Scientist: The target is a fungal N-terminal domain-containing protein: MAELGVAGSAVGIISLGIQACQGLMQYYGSWKDAPRDVAQMCKSVRNLEETLKVLKVTIKDKGVATQAETGVQNSIDACSVSIDELQGELIRVREVKGDSIWSKVHGQGRRLLYPFRESTLLKLKGIVAEIRENLSLAVDVLHL

The starting binder is an antibody Fv: VH: QVQLQESGAEVMKPGASVKISCKATGYSITQHPMEWVKQRPGHGLEWIGEIWPKYGSTYYNEKFKGKATFTADTSSNTAYMQLSSLTSEDSAVYYCARDVGDHHYWGQGTTLTVSS VL: DIELTQSPATLSVTPGDSVSLSCRASQSVFIFLHWYQQKSHESPRLLIKYVRLLDSGIPSRFSGSGSGTDFTLSINSVETEDFGMYFCQQNDGGESTFGGGTKLEIK

Co-folded model of the target and the binder:
Amino acid sequence: MAELGVAGSAVGIISLGIQACQGLMQYYGSWKDAPRDVAQMCKSVRNLEETLKVLKVTIKDKGVATQAETGVQNSIDACSVSIDELQGELIRVREVKGDSIWSKVHGQGRRLLYPFRESTLLKLKGIVAEIRENLSLAVDVLHL
Amino acid sequence: QVQLQESGAEVMKPGASVKISCKATGYSITQHPMEWVKQRPGHGLEWIGEIWPKYGSTYYNEKFKGKATFTADTSSNTAYMQLSSLTSEDSAVYYCARDVGDHHYWGQGTTLTVSS
Amino acid sequence: DIELTQSPATLSVTPGDSVSLSCRASQSVFIFLHWYQQKSHESPRLLIKYVRLLDSGIPSRFSGSGSGTDFTLSINSVETEDFGMYFCQQNDGGESTFGGGTKLEIK
């Protein structure tokens, strides 16, 4: 009730995205000797987290004019489905626990595990790229 | 007050290994990734890679894979970079730097001289 | 990997002049473009992060602008302490890279 309409709603969606990014980095960072494609995905996830944090602070600090407020909200709303997909993938990868028997799998055998399949990593990169693309309008409107 | 203090200058022979330390004060190294950068006279800045102590992750520039190895000791709040199989091409100033974020800090630099 | 091309290589100016330094990326780096100053025999210092955000303690005569692939560092009314090297850096996924630098020197 005390929060701004667009600012409150957008901040909520952004916060969920930040949490998903942090969870993915924590999960994949717990595995030793991450292959290059995992490392590249993690850096993209970190960059998304940083983008979301900058947007969150900017929205809270500046507020927005009514028309700019709508553009920012539409951009963030377009991310909500993809952020839900990212959270869903976080849940799925966590089903393979790093402290189990599976943590002893090395080399190409690790690629059979859901989190390390090429298709899973490509899916995660695609979701991150889609969120980033939808954030472009908000970045432009806020003059980031 | 945040400070990154690197170990002192080193003079090494070709083929040896060296370990450069970067001790952080004023914050925990688990709060931010630590980057390593090489600078030779007449050359620009080269990113060697980074370590993310919070997650236990390391990321290397392909050029330095096999040359540089990063570690961190959270109990002493110190990051390390080991350079192996030294050659004259490794003579440079090496910096540790906290990643771009809230505030950004660089170590004072460690001069490495590899002499035949 | 992403190449950063800085221009000009050297810029000679008189204190009080206003200047602009260019950094061009070989592909979009989104907002992950940062600017550093390095004076002789010193460590680099971050000036501008995320294209346009001043780092803490940086004078307001410094500003950043641009988007995607073309970025500019501007210094309004250069002071004698501003002479030195300026580097741009990108860290948009993958391996981070630095530009070759622009030397700002007294005319």
């Amino acid at each position: 009730m005390a929060e701004l309409g667009v600012a409150g709603s957008a901040v909520g969606i952004i916060s969920l995205g930040i949490q998903a990014c942090q969870g993915l980095m924590q999960y994949y960072g717990s595995w030793k000797d991450a292959p290059r494609d995992v490392a590249q995905m993690c850096k993209s996830v970190r960059n998304l987290e940083e983008t979301l944090k900058v947007l969150k602070v900017t929205i809270k600090d500046k507020g927005v004019a009514t028309q700019a407020e709508t553009g920012v909200q539409n951009s963030i709303d377009a991310c909500s489905v993809s952020i839900d997909e990212l959270q869903g993938e976080l849940i799925r990868v966590r089903e393979v626990k790093g402290d189990s028997i599976w943590s002893k799998v090395h080399g190409q055998g690790r690629r059979l595990l859901y989190p390390f399949r090429e298709s899973t990593l490509l899916k995660l990169k695609g979701i991150v790229a889609e969120i980033r693309e939808n954030l472009s309008l908000a970045v432009d409107v806020l003059h980031l | 007050q945040v400070q990154l203090q690197e170990s002192g200058a080193e003079v090494m022979k070709p083929g040896a290994s060296v370990k450069i330390s970067c001790k952080a004060t004023g914050y925990s190294i688990t709060q931010h990734p630590m980057e390593w950068v090489k600078q030779r006279p007449g050359h620009g800045l080269e990113w060697i890679g980074e370590i993310w102590p919070k997650y236990g992750s390391t990321y290397y520039n392909e050029k330095f894979k096999g040359k540089a190895t990063f570690t961190a000791d959270t109990s002493s709040n110190t990051a390390y970079m080991q350079l192996s199989s030294l050659t004259s091409e490794d003579s440079a100033v090496y910096y540790c730097a906290r990643d771009v974020g809230d505030h950004h800090y660089w170590g004072q630099g460690t001069t490495l001289t590899v002499s035949s | 990997d992403i190449e950063l091309t800085q221009s000009p290589a050297t810029l000679s100016v008189t204190p009080g002049d206003s200047v602009s330094l260019s950094c061009r990326a070989s592909q979009s780096v989104f907002i992950f473009l940062h600017w550093y100053q390095q004076k002789s025999h010193e460590s680099p210092r971050l000036l501008i992060k995320y294209v346009r955000l001043l780092d803490s303690g940086i004078p307001s005569r410094f500003s950043g602008s641009g988007s995607g692939t073309d970025f500019t560092l501007s210094i309004n009314s250069v002071e004698t302490e501003d002479f030195g090297m300026y580097f741009c850096q990108q860290n948009d996924g993958g391996e981070s890279t630095f530009g070759g630098g622009t030397k700002l020197e007294i005319k």

Where do they meet?

Colleague: On a mostly helical surface. The heavy chain covers Met25, Gly29, Ala39 and the basic pair Lys43 and Arg46, while the light chain reaches Asn47, Thr51, Val54 and Arg132. Target residues have no prefix, binder residues take H: or L:, and numbering is sequential along each chain. Every structure and outcome here is computed, and none is measured.

Scientist: The first candidate is H:Pro33Met + H:Tyr59Phe. The CDR-H1 proline rests on Arg46, the CDR-H2 tyrosine on Ala39 and Lys43. Is this a gain-of-binding variant?

Colleague: Yes, it gains predicted binding and becomes the current lead. H:Met33 only grazes Arg46, but H:Phe59 spreads across Arg36, Ala39, Gln40 and Lys43. Hydrogen bonds appear from the H:Tyr60 backbone to Arg36 and from L:Asn91 to Lys43. Losing the hydroxyl may let the ring settle closer, though neither swap is tested alone.

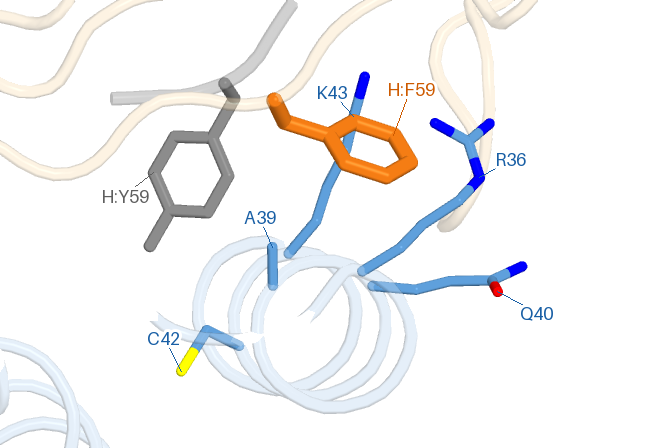
H:Tyr59Phe, with the old side chain gray, the new one orange, and target residues Arg36, Ala39, Gln40, Cys42 and Lys43 blue. Each close-up shows one of several predicted models, with close polar atoms joined by dashes; some don't hold up in repeat predictions, and the text doesn't count them.

Scientist: In H:Met33Ser + L:Tyr50Glu, that methionine goes, along with a CDR-L2 tyrosine that hydrogen-bonds to target Glu50 and lies against Val54. Is complex formation favoured or disfavoured?

Colleague: Strongly disfavoured in the prediction. No reliable pose emerges, so there are no contacts to interpret. Placing an acid beside target Glu50 could plausibly cause repulsion.

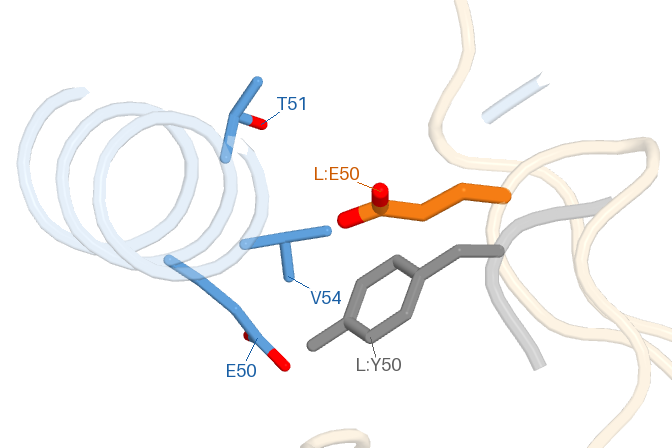
L:Tyr50Glu with target Glu50, Thr51 and Val54.

Scientist: Evaluate H:Trp52Glu + L:Asp92Asn. The CDR-H2 tryptophan contacts Cys42 and Arg46, and the CDR-L3 aspartate forms a salt bridge with Arg132. Better, worse or equivalent?

Colleague: Equivalent, as modelled, so the current lead stays. H:Glu52 pairs with Arg46, L:Asn92 hydrogen-bonds to Arg132, and the L:Gly93 backbone bonds to Asn47. These gains may offset the lost packing and salt bridge.

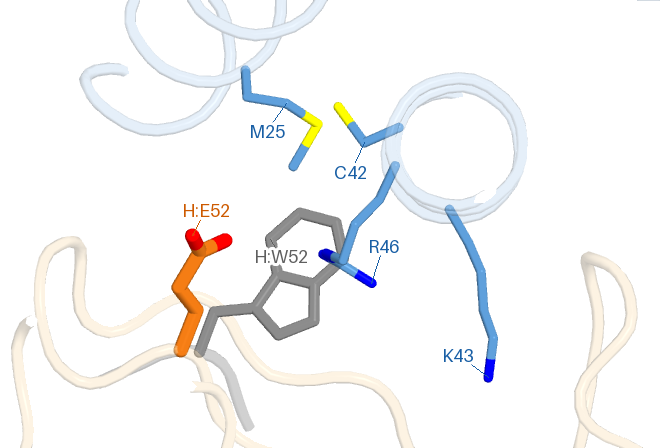
H:Trp52Glu with target Met25, Cys42, Lys43 and Arg46.

Scientist: L:Ile31Gly + L:Glu95Asp removes a CDR-L1 side chain touching Thr51 and shortens a CDR-L3 acid that lies along Arg36 and pairs with its charge. Briefly, the effect on binding?

Colleague: It impairs predicted binding. L:Asp95 keeps the salt bridge without the packing, and L:Gly31 merely brushes Ser136. Despite some new contacts elsewhere, hydrogen bonds from L:Tyr50 to target Glu50 and from L:Gly94 to Lys43 disappear. The smaller residues probably fit less closely.

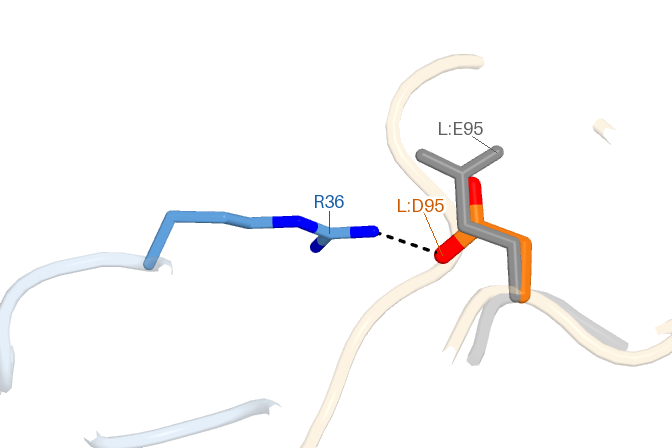
L:Glu95Asp with target Arg36.

Scientist: Take L:Phe30Ile + L:Gly94Arg + L:Glu95Lys. The CDR-L1 phenylalanine covers Thr51, Arg132 and Val139, the glycine backbone bonds to Lys43, and the glutamate pairs with Arg36. Does it gain binding?

Colleague: No, the predicted loss is large, and the binder cannot be placed with confidence. Two added positive charges near Arg36 and Lys43 are a likely cause, though losing the ring may contribute.

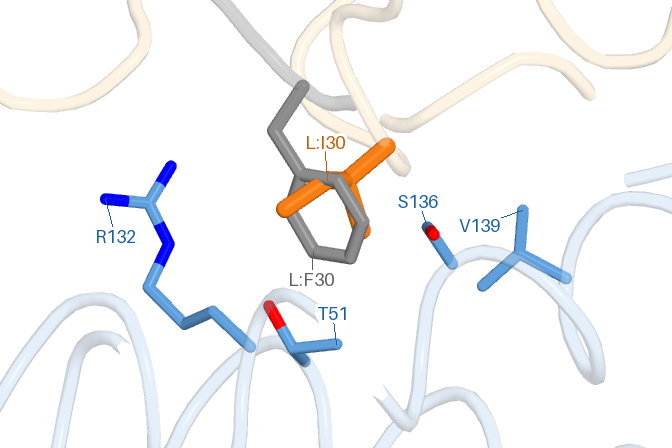
L:Phe30Ile with target Thr51, Arg132, Ser136 and Val139.

Scientist: What about H:Glu50Tyr + L:Phe32Ser + L:Ser96Glu? The CDR-H2 glutamate bridges Lys43 and Arg46, the CDR-L1 phenylalanine sits on Asn47, and the CDR-L3 serine skims Lys43. Is the complex favoured?

Colleague: It is computed to be heavily disfavoured. H:Tyr50 leans on Lys43 and bonds to the Ala39 backbone, while L:Ser32 barely reaches Thr51. Lys43 gains salt bridges with L:Glu96 and H:Glu35 but loses its H:Phe59 packing and L:Asn91 bond. New charge pairs apparently cannot repay the combined losses.

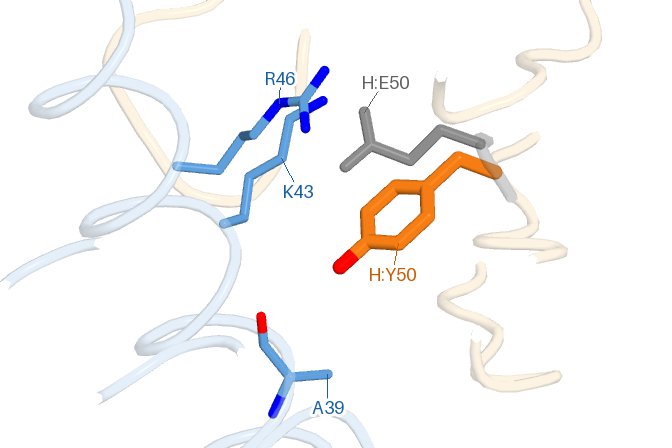
H:Glu50Tyr with target Ala39, Lys43 and Arg46.

Scientist: H:Phe59Tyr + L:Glu95Thr restores the hydroxyl on the ring spanning Arg36 to Lys43 and removes an acid paired with Arg36. Better binder, worse or equivalent?

Colleague: A worse binder, by prediction. The pose shifts and neither new residue holds a steady contact. Arg36 also loses its links to H:Tyr60 and H:Glu62, which suggests that the grip around this arginine matters.

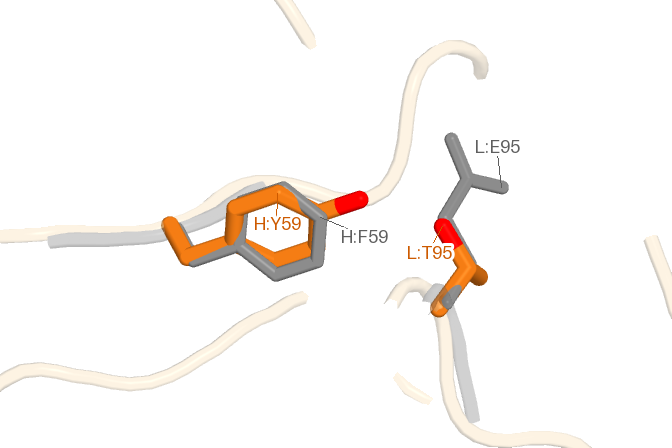
H:Phe59Tyr + L:Glu95Thr, with the old binder laid onto the new pose.

Scientist: In H:Thr58Glu + L:Phe32Ser, the CDR-H2 threonine only grazes Ala39, and the phenylalanine is the one on Asn47. In short, what happens to binding?

Colleague: Modelled binding drops sharply. Neither replacement engages the target steadily, and contacts with Arg36, Lys43 and Glu50 are lost elsewhere. Serine cannot offer Asn47 a broad aromatic face, so I suspect that swap, although it again has company.

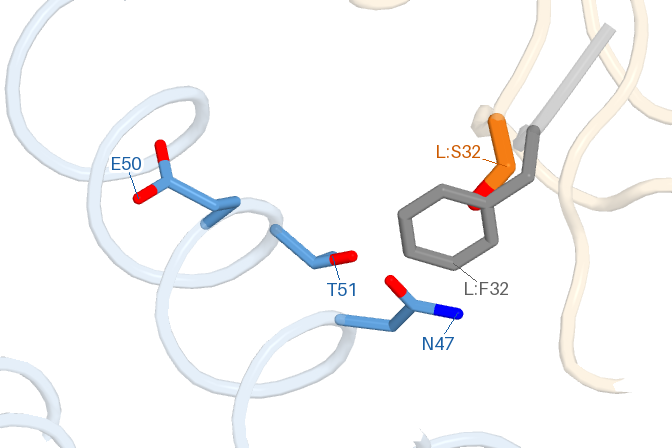
L:Phe32Ser with target Asn47, Glu50 and Thr51.

Scientist: Consider H:Tyr55Asn + L:Ile31Thr + L:Asn91Asp. The CDR-H2 tyrosine covers Met25, Gln26 and Gly29, the isoleucine touches Thr51, and the CDR-L3 asparagine bonds to Lys43 and, through its backbone, Asn47. Should this count as a gain?

Colleague: No, a large loss is predicted. H:Asn55 keeps Gly29 and bonds to the Tyr28 and Asp33 backbones, L:Thr31 makes only glancing contacts, and L:Asp91 forms a salt bridge with Lys43. Reduced packing on Met25, Gln26 and Thr51, plus the lost bridge from H:Glu62 to Arg36, may outweigh those polar gains.

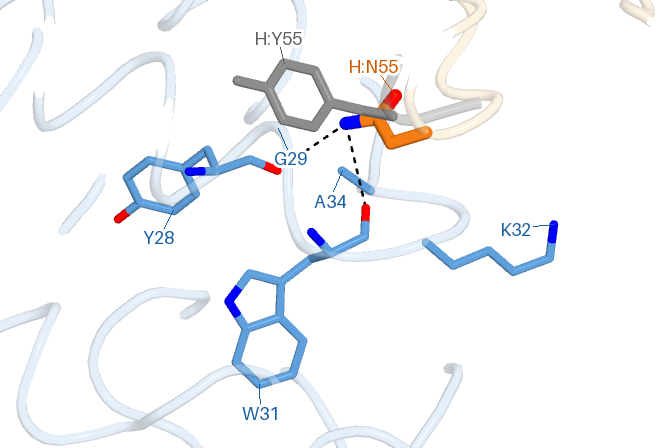
H:Tyr55Asn, with the old binder laid onto the new pose, beside target Tyr28, Gly29, Trp31, Lys32 and Ala34.

Scientist: L:Leu53Phe + L:Asp92Asn enlarges a CDR-L2 residue that hardly reaches Val54 and neutralises the partner of Arg132. Does that favour or disfavour the complex?

Colleague: Neither; predicted formation is about the same, and the swaps are not kept. L:Phe53 rests on Val54 and Leu144, L:Asn92 hydrogen-bonds to Arg132, and L:Gly93 again bonds to Asn47. Extra packing might balance the lost charge, or both could matter little.

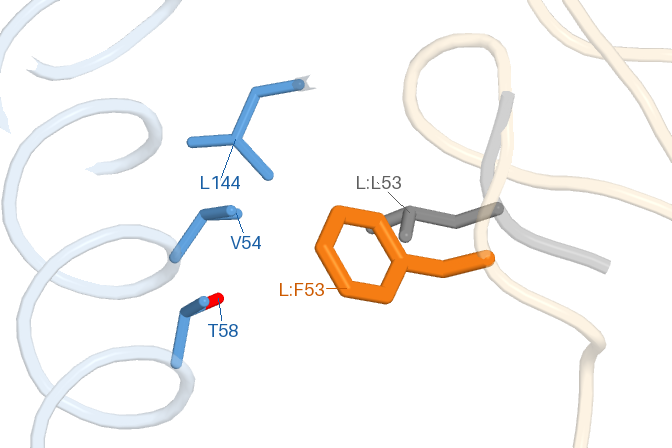
L:Leu53Phe with target Val54, Thr58 and Leu144.

Scientist: Evaluate H:Glu50Arg + L:Asn91Asp. The glutamate pairs with Lys43 and Arg46, and the asparagine bonds to Lys43 and Asn47.

Colleague: An equivalent binder in the model, so the current lead stands. H:Arg50 lies against Lys43, while L:Asp91 forms a salt bridge with that lysine and keeps its backbone bond to Asn47. The new acid may compensate for the charge reversal, or the original bridges may contribute little.

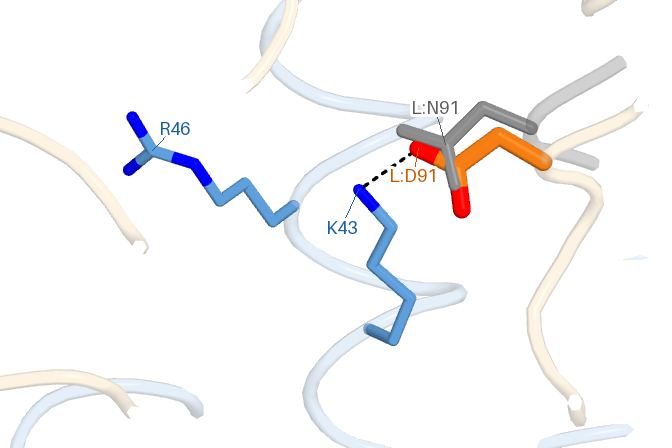
L:Asn91Asp with target Lys43 and Arg46.

Scientist: H:Thr58Asp + L:Ser96Val changes residues that just brush Ala39 and Lys43, respectively. Briefly, any effect on binding?

Colleague: Essentially none is predicted, and neither is carried forward. Both contacts stay marginal. Tolerance of an acid in place of H:Thr58 adds to the suspicion that L:Phe32Ser does the damage when paired with H:Thr58Glu.

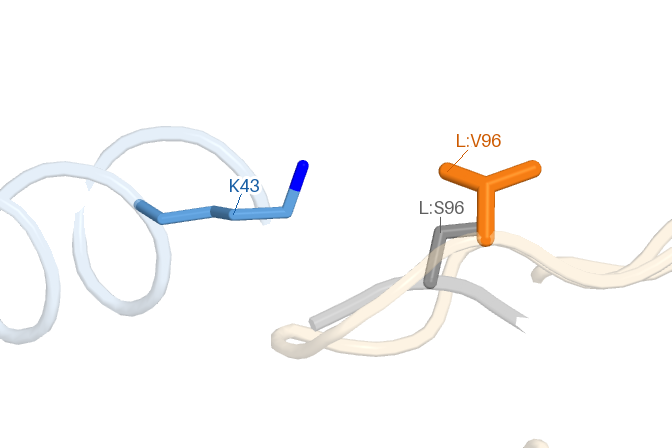
L:Ser96Val with target Lys43.

Scientist: H:Trp52Asp + L:Phe32Ser + L:Tyr50Val replaces three rings: one on Cys42 and Arg46, one on Asn47, and one on Glu50 and Val54. Is binding gained?

Colleague: No, computed binding falls steeply. None of the replacements keeps a stable contact, probably because they are too short to fill the space the rings occupy.

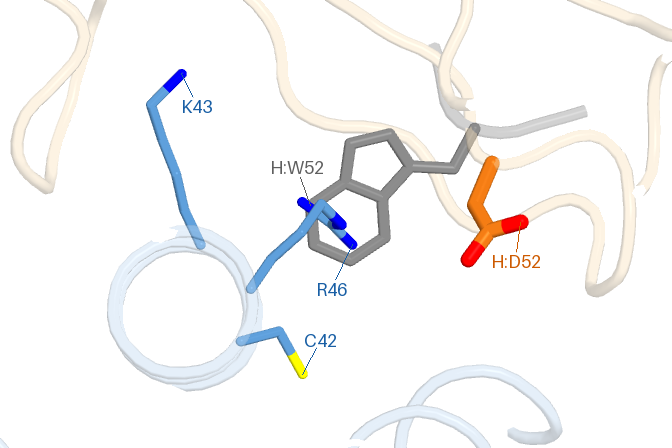
H:Trp52Asp with target Cys42, Lys43 and Arg46.

Scientist: In H:Ser57Phe + L:Glu95Val, the CDR-H2 serine has no steady contact, and the glutamate is the one paired with Arg36. Is complex formation favoured or disfavoured?

Colleague: Favoured, according to the prediction, and this becomes the current lead. H:Phe57 reaches Gly29, Ala39, Cys42 and Lys43, while L:Val95 lets go of Arg36. Small target residues seem to leave room for a ring, whose burial could outweigh the lost salt bridge, though the swaps are not separated.

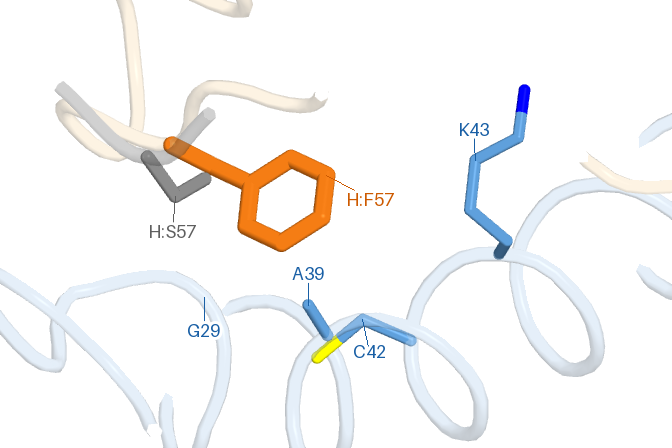
H:Ser57Phe with target Gly29, Ala39, Cys42 and Lys43.

Scientist: Evaluate H:Ile29Phe + H:Tyr55His + L:Gly94Ala. The CDR-H1 isoleucine has no lasting target contact, the tyrosine covers Met25, Gln26 and Gly29, and the glycine backbone bonds to Lys43.

Colleague: A better predicted binder, and it takes over as the current lead. L:Ala94 nestles against Ala39 and Gln40, with backbone bonds to Gln40 and Lys43. H:His55 keeps only Gly29, H:Trp52 leaves Arg46 and gains Gly29, and H:Phe57 adds Trp31 and Ala34. H:Glu50 loses Lys43. Closer packing may explain the gain, but H:Phe29 still has no steady contact, so its part is unclear.

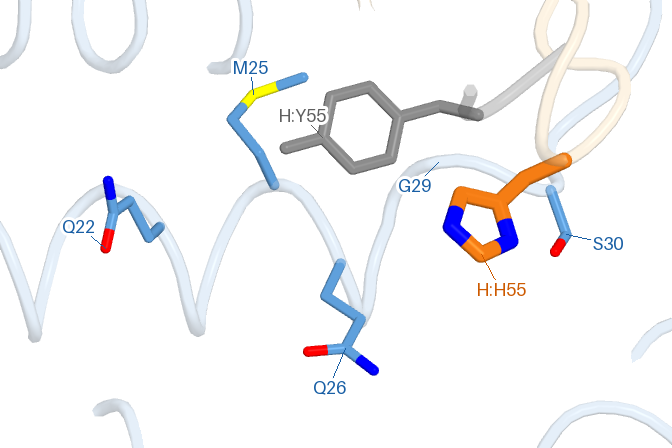
H:Tyr55His with target Gln22, Met25, Gln26, Gly29 and Ser30.

Scientist: Which design is best overall?

Colleague: That one, predicted to bind far better than the start, with a confident interface. It carries H:Ile29Phe + H:Pro33Met + H:Tyr55His + H:Ser57Phe + H:Tyr59Phe + L:Gly94Ala + L:Glu95Val.

Its sequence is: VH: QVQLQESGAEVMKPGASVKISCKATGYSFTQHMMEWVKQRPGHGLEWIGEIWPKHGFTFYNEKFKGKATFTADTSSNTAYMQLSSLTSEDSAVYYCARDVGDHHYWGQGTTLTVSS VL: DIELTQSPATLSVTPGDSVSLSCRASQSVFIFLHWYQQKSHESPRLLIKYVRLLDSGIPSRFSGSGSGTDFTLSINSVETEDFGMYFCQQNDGAVSTFGGGTKLEIK

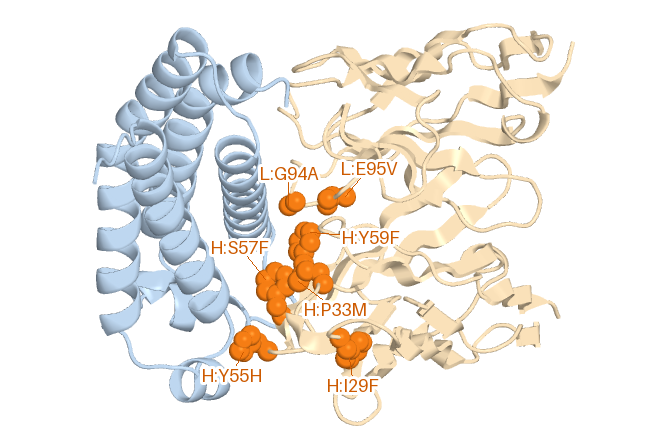
The whole final complex, with the target pale blue, the binder pale orange, and side chains that differ from the start as orange spheres.

Scientist: So what does this target want from a binder?

Colleague: The predictions favour aromatic packing from CDR-H2: H:Phe57 over Gly29, Ala39 and Cys42, H:Phe59 against Arg36 and Ala39, and H:Trp52 on Met25 and Gln26. On the light chain they favour keeping L:Phe32 on Asn47, L:Phe30 on Arg132 and the ring of L:Tyr50, with a small L:Ala94 whose backbone bonds to Gln40 and Lys43.

Acids suit the target's arginines, as with H:Glu50 at Arg46 and L:Asp92 at Arg132, but individual salt bridges appear exchangeable. The predictions argue against trading the light-chain rings for small residues, putting an acid beside target Glu50, or adding positive charges to CDR-L3 near Arg36 and Lys43. Because every candidate combines swaps, each preference for a single position remains an inference.